Researcher: The target is the regulatory protein RecX from Bacillota, possibly just one domain of it, and the binder is a 79-residue minibinder.

Target sequence: MSIEKCKSAALRYVSLRLRSQGQVEDYLIRKEFDREEIELVLSFLREYRYVDDQYYCISYYKEGCRKGRGLRRIEQELERRKVPRSVIRETLDEFLSDENPDYQDIRDDLLTEKERALKIARKMAENHVSEGRRTDKNFMAKVGRRLISLGYGSDIIYGVIGILMKEYPMTRD

Starting design: MSEEKKERRRRLIEEAERELRRVEELKKKTGKASDELIDAALYLLFLAIFPNEEIGEPPSPEEKEEIDEIFERIARLMS

A model of the two together, with the target as the first chain:
Amino acid sequence: MSIEKCKSAALRYVSLRLRSQGQVEDYLIRKEFDREEIELVLSFLREYRYVDDQYYCISYYKEGCRKGRGLRRIEQELERRKVPRSVIRETLDEFLSDENPDYQDIRDDLLTEKERALKIARKMAENHVSEGRRTDKNFMAKVGRRLISLGYGSDIIYGVIGILMKEYPMTRD
Amino acid sequence: MSEEKKERRRRLIEEAERELRRVEELKKKTGKASDELIDAALYLLFLAIFPNEEIGEPPSPEEKEEIDEIFERIARLMS
Repeated sequence: MSIEKCKSAALRYVSLRLRSQGQVEDYLIRKEFDREEIELVLSFLREYRYVDDQYYCISYYKEGCRKGRGLRRIEQELERRKVPRSVIRETLDEFLSDENPDYQDIRDDLLTEKERALKIARKMAENHVSEGRRTDKNFMAKVGRRLISLGYGSDIIYGVIGILMKEYPMTRD
Repeated sequence: MSEEKKERRRRLIEEAERELRRVEELKKKTGKASDELIDAALYLLFLAIFPNEEIGEPPSPEEKEEIDEIFERIARLMS
């Protein structure tokens, strides 16, 4: 009920793990605090940097790319975590335009997304051929399905499949 | 691209969409979409994009939207 109870709940919630502002807002709504109290507490959290959606976005991209997730999946996950799409776009623009050394790994990951997908596809093809199997259209469909499951977008997948077809010409049926 | 090639690509995209609708209907009834049926839809889509096993003329903006929509539907089936 009181502003102090709302502030204490919010501070406890952000201390447990990194949270987006939208996650904190949804939490405080579920705890049934008044809207005016929530807005004051969110303003406090922003001012003292207990929440920072751009920092959240940066951290999330670093982890997602490290785990091999495609950019489409990372973006969808951020939206589910209540990060505004405008913040996501601004963050991506900053990665590509900012010379900050802390962004170098992320910049490299963003610029190498197609190469990462291609590496996966090439490994599948090498394994397939080593088993004495033909690289036919059904195999290419399986590669496409794997890349979709990992969260790569259609543009990446088309490019990768095109390259793979040149490297492993399809056999006649 | 010639009108004959555009029409063939159009028909293959439409066939991929029909196959995808079949998979979506089966998932509604059974709760699952088989990998084989998903692969069949992807196979048809790749025939539309790469008809001679080479990188051909890129899709038009309209074709790209349709192809991207089909990919998104497949991704939803797999989630």

How does the binder sit?

Modeller: All structures and binding effects here are computed predictions, with no laboratory measurement behind them. The binder lays its second and third helices against a helical surface of RecX. Its L42, F46, F50 and F71 cover a largely nonpolar patch that includes the target's A141, I148, Y158 and I161, while its Y43 and L47 lie against the target's K137. Salt bridges join binder D35 and D39 to target R145, binder K64 to target D155, and binder E72 to target R72.

Researcher: Each step changes the binder and is compared with the parent sequence, the best design so far. What does I38Q/L42M do?

Modeller: The modelled interaction gets weaker. In the parent sequence, I38 rests against the target's R145, and L42 against A141, R145 and I148. The variant cannot be placed reliably, so its contacts are unknown. A polar glutamine and a more flexible methionine may fit that surface less well, but their effects cannot be separated.

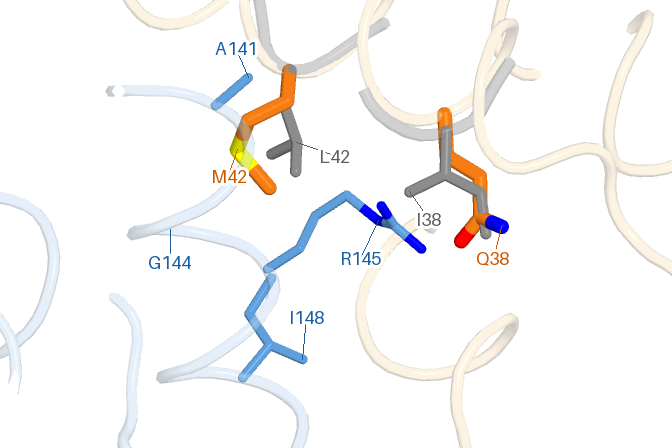
I38Q/L42M near the target's A141, R145 and I148, with old side chains in gray, new ones in orange and target residues in blue. Each close-up shows one of several predicted models, with close polar atoms joined by dashes; the description keeps to bonds found in a majority of the models.

Researcher: What about E53Q/A75L?

Modeller: That pair is expected to hurt. Loop residue E53 only grazes the target's K137 and M170, whereas Q53 lies against M170 and hydrogen-bonds to its backbone. In helix 3, A75 skims the target's R72 and I148, and L75 presses on I148. Despite these gains, the binder's F50 loses contact with the target's I161. Perhaps the added contacts come at the price of a shifted fit.

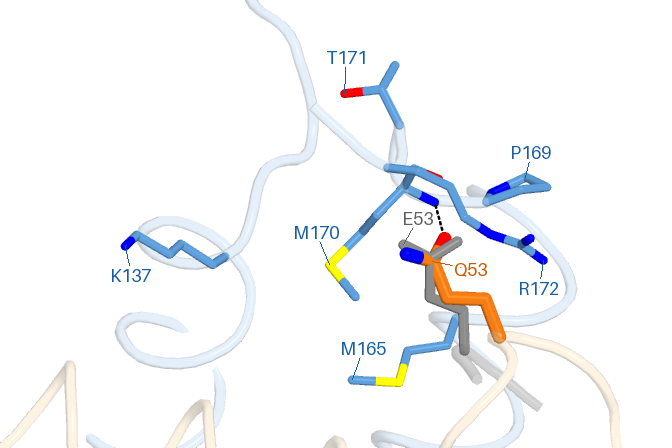
E53Q with the target's K137, M165 and M170.

Researcher: And Y43D?

Modeller: It is expected to reduce affinity. Y43, in helix 2, lies against the target's K137, and with aspartate there the prediction settles on no dependable arrangement. An acid beside a lysine sounds attractive, but lysine also has a long hydrocarbon stem. I infer that covering it with a ring is worth more than offering a short, charged partner.

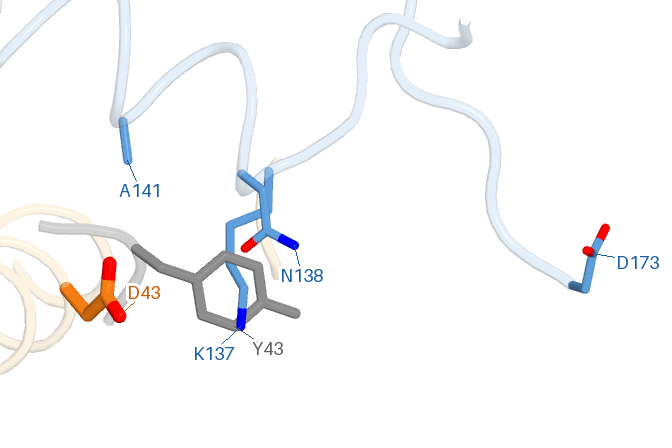
Y43D beside the target's K137, N138 and A141.

Researcher: How does F46W/F50Y/E72T fare?

Modeller: The predicted interaction weakens, and the binder's position becomes uncertain. Originally, F46 meets the target's M140, A141, G144 and I161, F50 meets Y158, I161, G162 and M165, and E72 pairs with R72. Tryptophan adds bulk, tyrosine brings a hydroxyl to a mostly nonpolar site, and threonine cannot form the salt bridge. Any of these could be responsible.

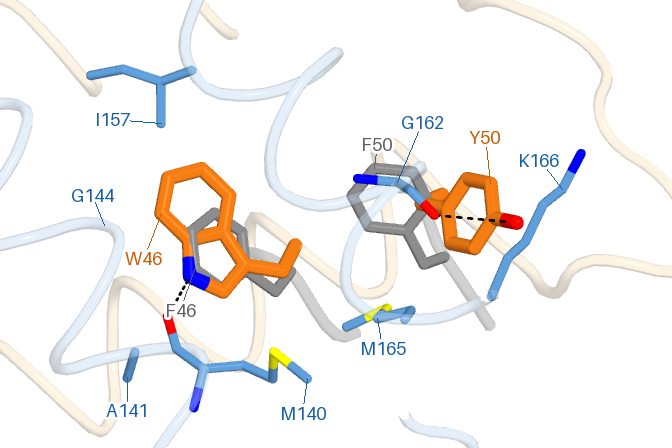
F46W/F50Y with the target's M140, A141, G144, G162 and M165.

Researcher: What happens with F46L/F50Y/E72M?

Modeller: This is also expected to hurt, again without a trustworthy placement. Leucine is smaller than the ring it replaces, and methionine offers the target's R72 no charge. Both this step and the previous one contain F50Y and remove the acid at 72, which casts suspicion on those changes without isolating either.

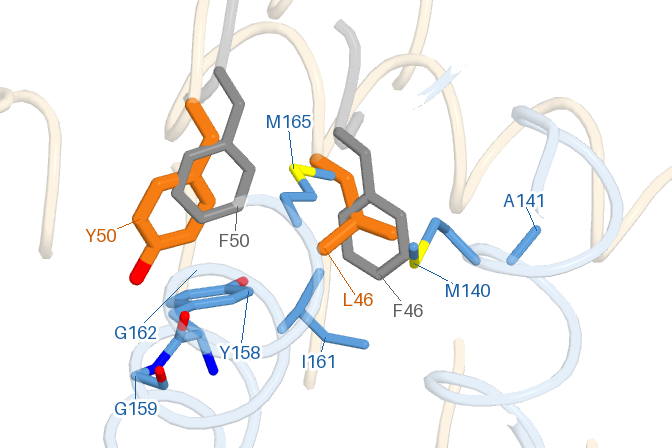
F46L/F50Y with the target's M140, A141, Y158, I161 and M165.

Researcher: And F46N by itself?

Modeller: Predicted affinity stays about the same, so the parent sequence is retained. Where phenylalanine sits firmly on the target, asparagine only brushes K137, M140, A141, Y158 and I161. The contacts don't explain why that costs so little. Evidently a residue can touch a lot of surface without being indispensable in the prediction.

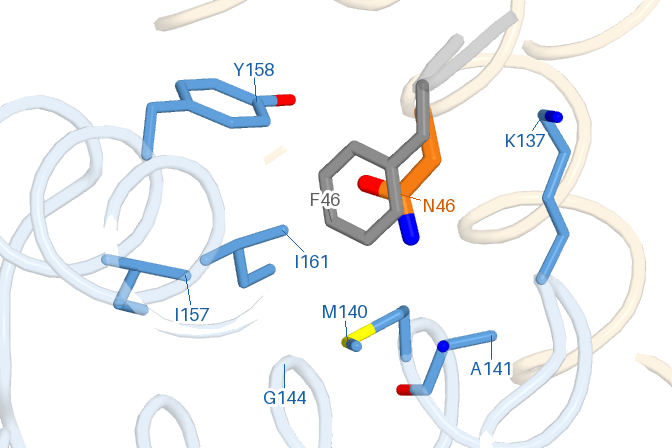
F46N among the target's K137, M140, A141, Y158 and I161.

Researcher: What does A33L do?

Modeller: The modelled interaction gets stronger, and A33L enters the parent sequence. Position 33 is in the loop before helix 2, and neither alanine nor leucine has a lasting contact with RecX. Leucine might steady the binder's own fold, but the interface contacts offer no explanation.

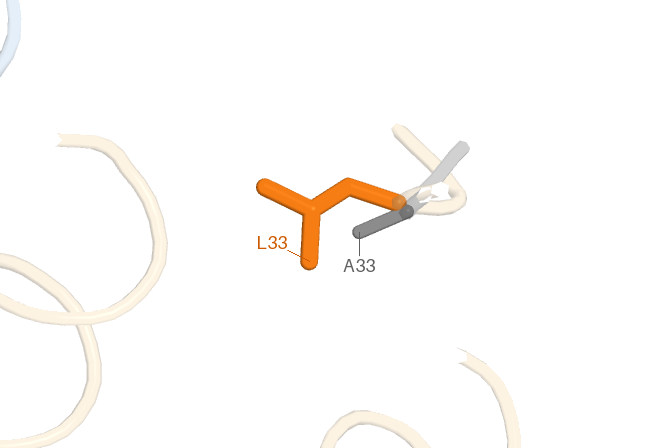
A33L, with no target residue close enough to be drawn.

Researcher: How about D35Y/D68N?

Modeller: It is expected to make little difference and is not carried forward. Y35 still leans on the target's R145 but gives up the salt bridge. In the current parent sequence, D68 hydrogen-bonds to the target's Y158 and sits near the like-charged D155. N68 removes that repulsion but only grazes S154 and Y158. Elsewhere, I38 loses the target's R145, and F46 loses A141 and G144. Relief of repulsion may offset the losses.

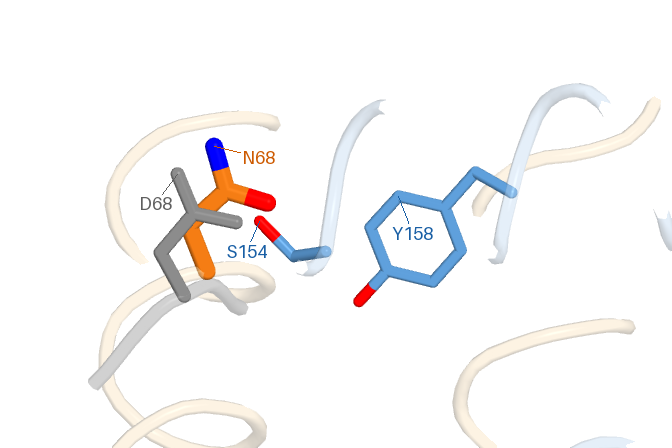
D68N beside the target's S154 and Y158.

Researcher: What comes of I38L/D39L?

Modeller: Those substitutions are expected to reduce affinity. L38 hardly reaches the target's R145, which I38 rests against. L39 touches A141, K142 and R145 but cannot make the salt bridge that D39 does, and the binder's D35 also stops lying against R145. The likely cost is a looser hold on that arginine.

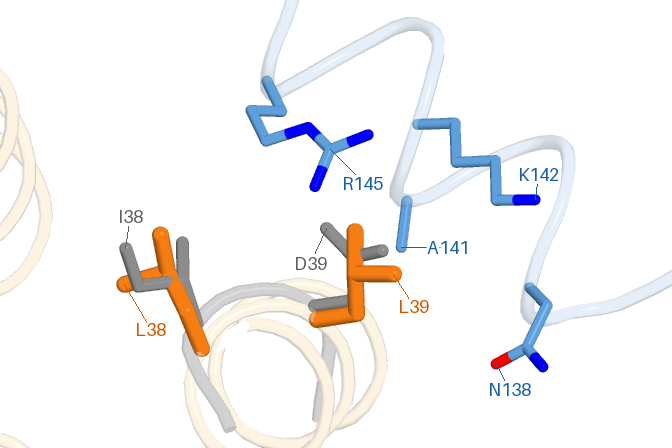
I38L/D39L with the target's A141, K142 and R145.

Researcher: And D39N/F46L?

Modeller: The modelled interaction gets weaker. N39 hydrogen-bonds to the target's R145, replacing both the salt bridge and the snug contact with A141 and R145. L46 keeps M140, A141 and I161 but not G144. Since position 46 tolerates even asparagine, I suspect the missing charge at 39, though this pair cannot establish that.

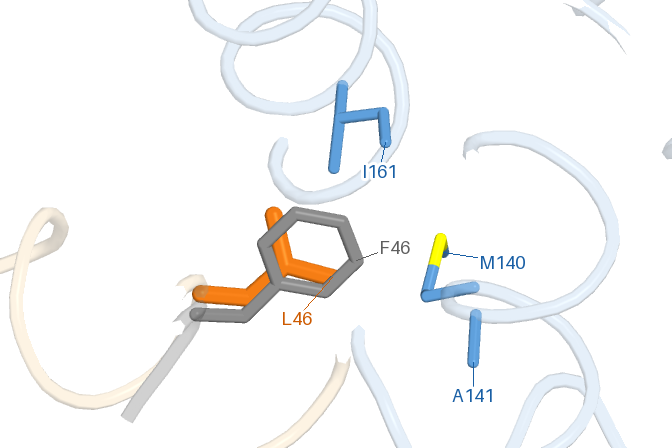
F46L with the target's M140, A141 and I161, the old binder laid onto the new pose.

Researcher: What is the effect of E19Y/A75G?

Modeller: It is expected to help, and both substitutions join A33L in the parent sequence. Position 19, in helix 1, makes no consistent contact with RecX before or after. A75 skims the target's I148, and G75 skims both I148 and R72. Meanwhile, F46 loses the target's G144 and I67 loses Y158. Glycine might let helix 3 settle closer, but the contacts don't account for the gain, and Y19 could equally be its source.

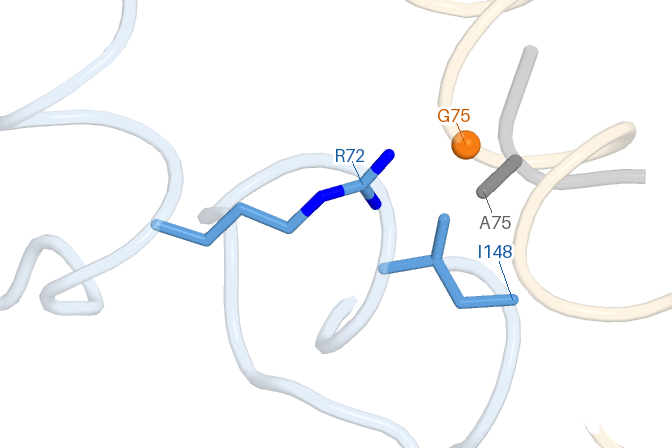
A75G near the target's R72 and I148.

Researcher: What about D39S/L42N/E72K?

Modeller: Predicted affinity drops sharply, and no reliable bound arrangement emerges. Serine removes the charge that pairs with the target's R145. Asparagine puts a polar group where L42 covers A141, R145 and I148. Lysine replaces the acidic partner of the target's R72 with a like charge. Each is a plausible liability, and their shares are unknown.

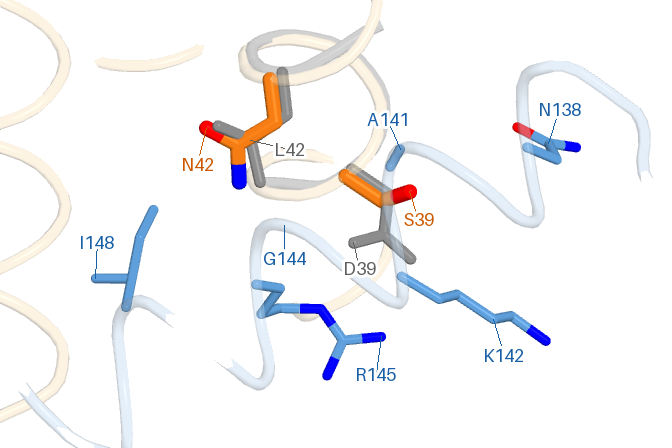
D39S/L42N with the target's A141, R145 and I148, the variant laid onto the earlier design's pose.

Researcher: How does Y43D behave in the current parent sequence?

Modeller: It is expected to hurt badly. The tyrosine still lies along the target's K137, and the aspartate variant again has no credible placement. Seeing this single substitution fall short in two backgrounds strengthens the inference that the site suits a ring better than a small acid.

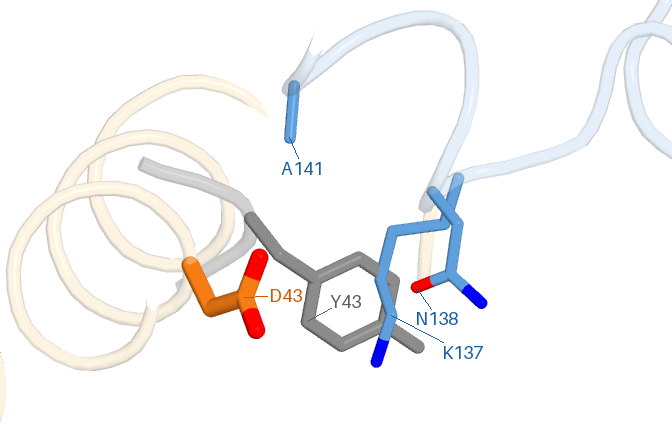
Y43D with the target's K137, N138 and A141.

Researcher: And L47G/I49M/I67M?

Modeller: This combination is expected to enhance affinity and becomes the parent sequence. G47 keeps only a trace of the leucine's contact with the target's K137. M49 lies against the target's Y158 as I49 does, and M67 rests on that ring, which I67 only grazes. Elsewhere, L42 and F46 gain the target's G144 and Y43 gains N138, while D68 loses its hydrogen bond to Y158. Flexible methionines may mould around the tyrosine, and glycine may let helix 2 approach more closely, but no single substitution can take the credit.

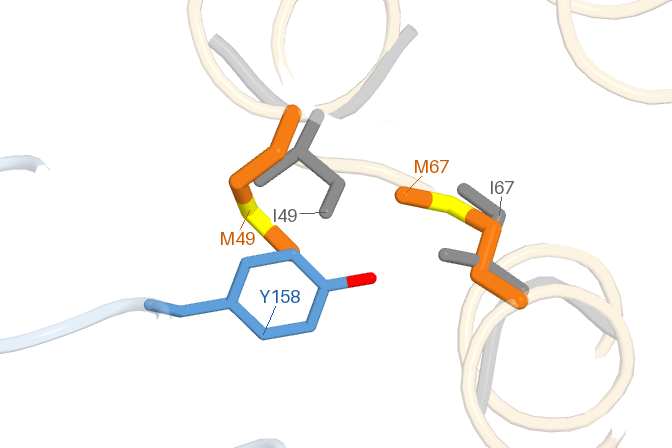
I49M/I67M beside the target's Y158.

Researcher: What does G75V/R76K do?

Modeller: The modelled interaction weakens, so neither is kept. V75 bears on the target's I148, which glycine only skims, and position 76 has no stable target contact either way. F71 gains the target's G153, but Y43 loses N138, and both F50 and M67 lose Y158. As with leucine earlier, bulk at 75 may tilt the binder away from other contacts, although both variants include a second substitution.

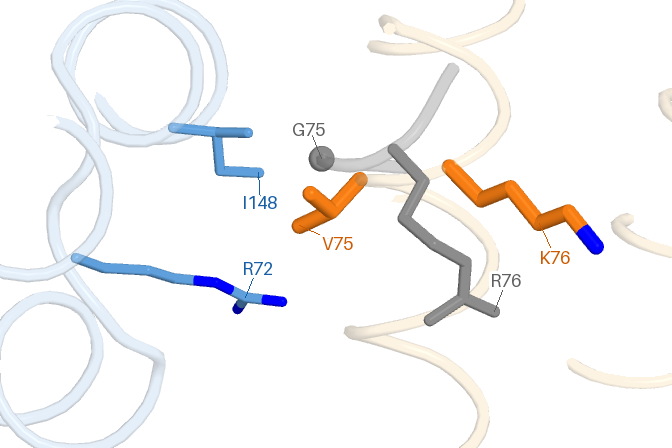
G75V/R76K near the target's R72 and I148.

Researcher: Which design comes out best overall?

Modeller: The one carrying E19Y/A33L/L47G/I49M/I67M/A75G. Its modelled interaction is far stronger than the starting design's, and its interface is predicted with confidence.

Final design: MSEEKKERRRRLIEEAERYLRRVEELKKKTGKLSDELIDAALYLLFGAMFPNEEIGEPPSPEEKEEMDEIFERIGRLMS

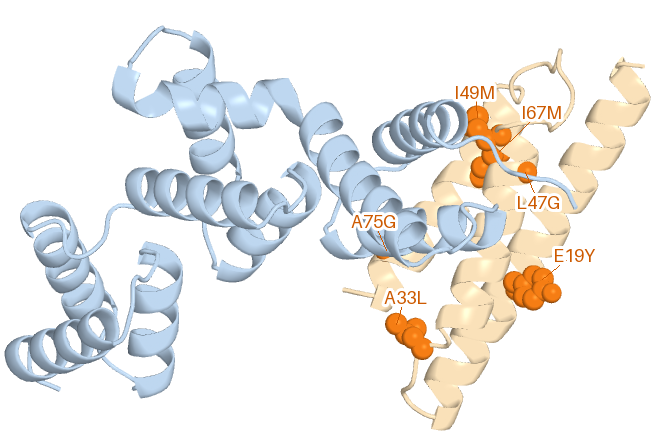
The whole final complex, with the target in pale blue, the binder in pale orange and side chains that differ from the start as orange spheres.

Researcher: So what does this target want from a binder?

Modeller: The predictions favor nonpolar coverage of its helical face, with acids placed against its arginines. Binder L42, F46, F71, I74 and M78 cover the region around target A141, G144 and I148, while M49, F50, M67 and F71 gather around target Y158. They favor tyrosine at 43 against target K137, acids at 39 and 72 for target R145 and R72, and a very small residue at 75. Binder K64 pairs with target D155, though no step tests it. Position 46 and the 35/68 pair appear more forgiving, and leucine at 33 is favored for reasons the contacts leave open.

The clearest thing to avoid is aspartate at 43. More tentatively, since the evidence comes from combined substitutions, the predictions disfavor losing the charge at 39 or 72, replacing I38 or L42, tyrosine at 50, and bulk at 75.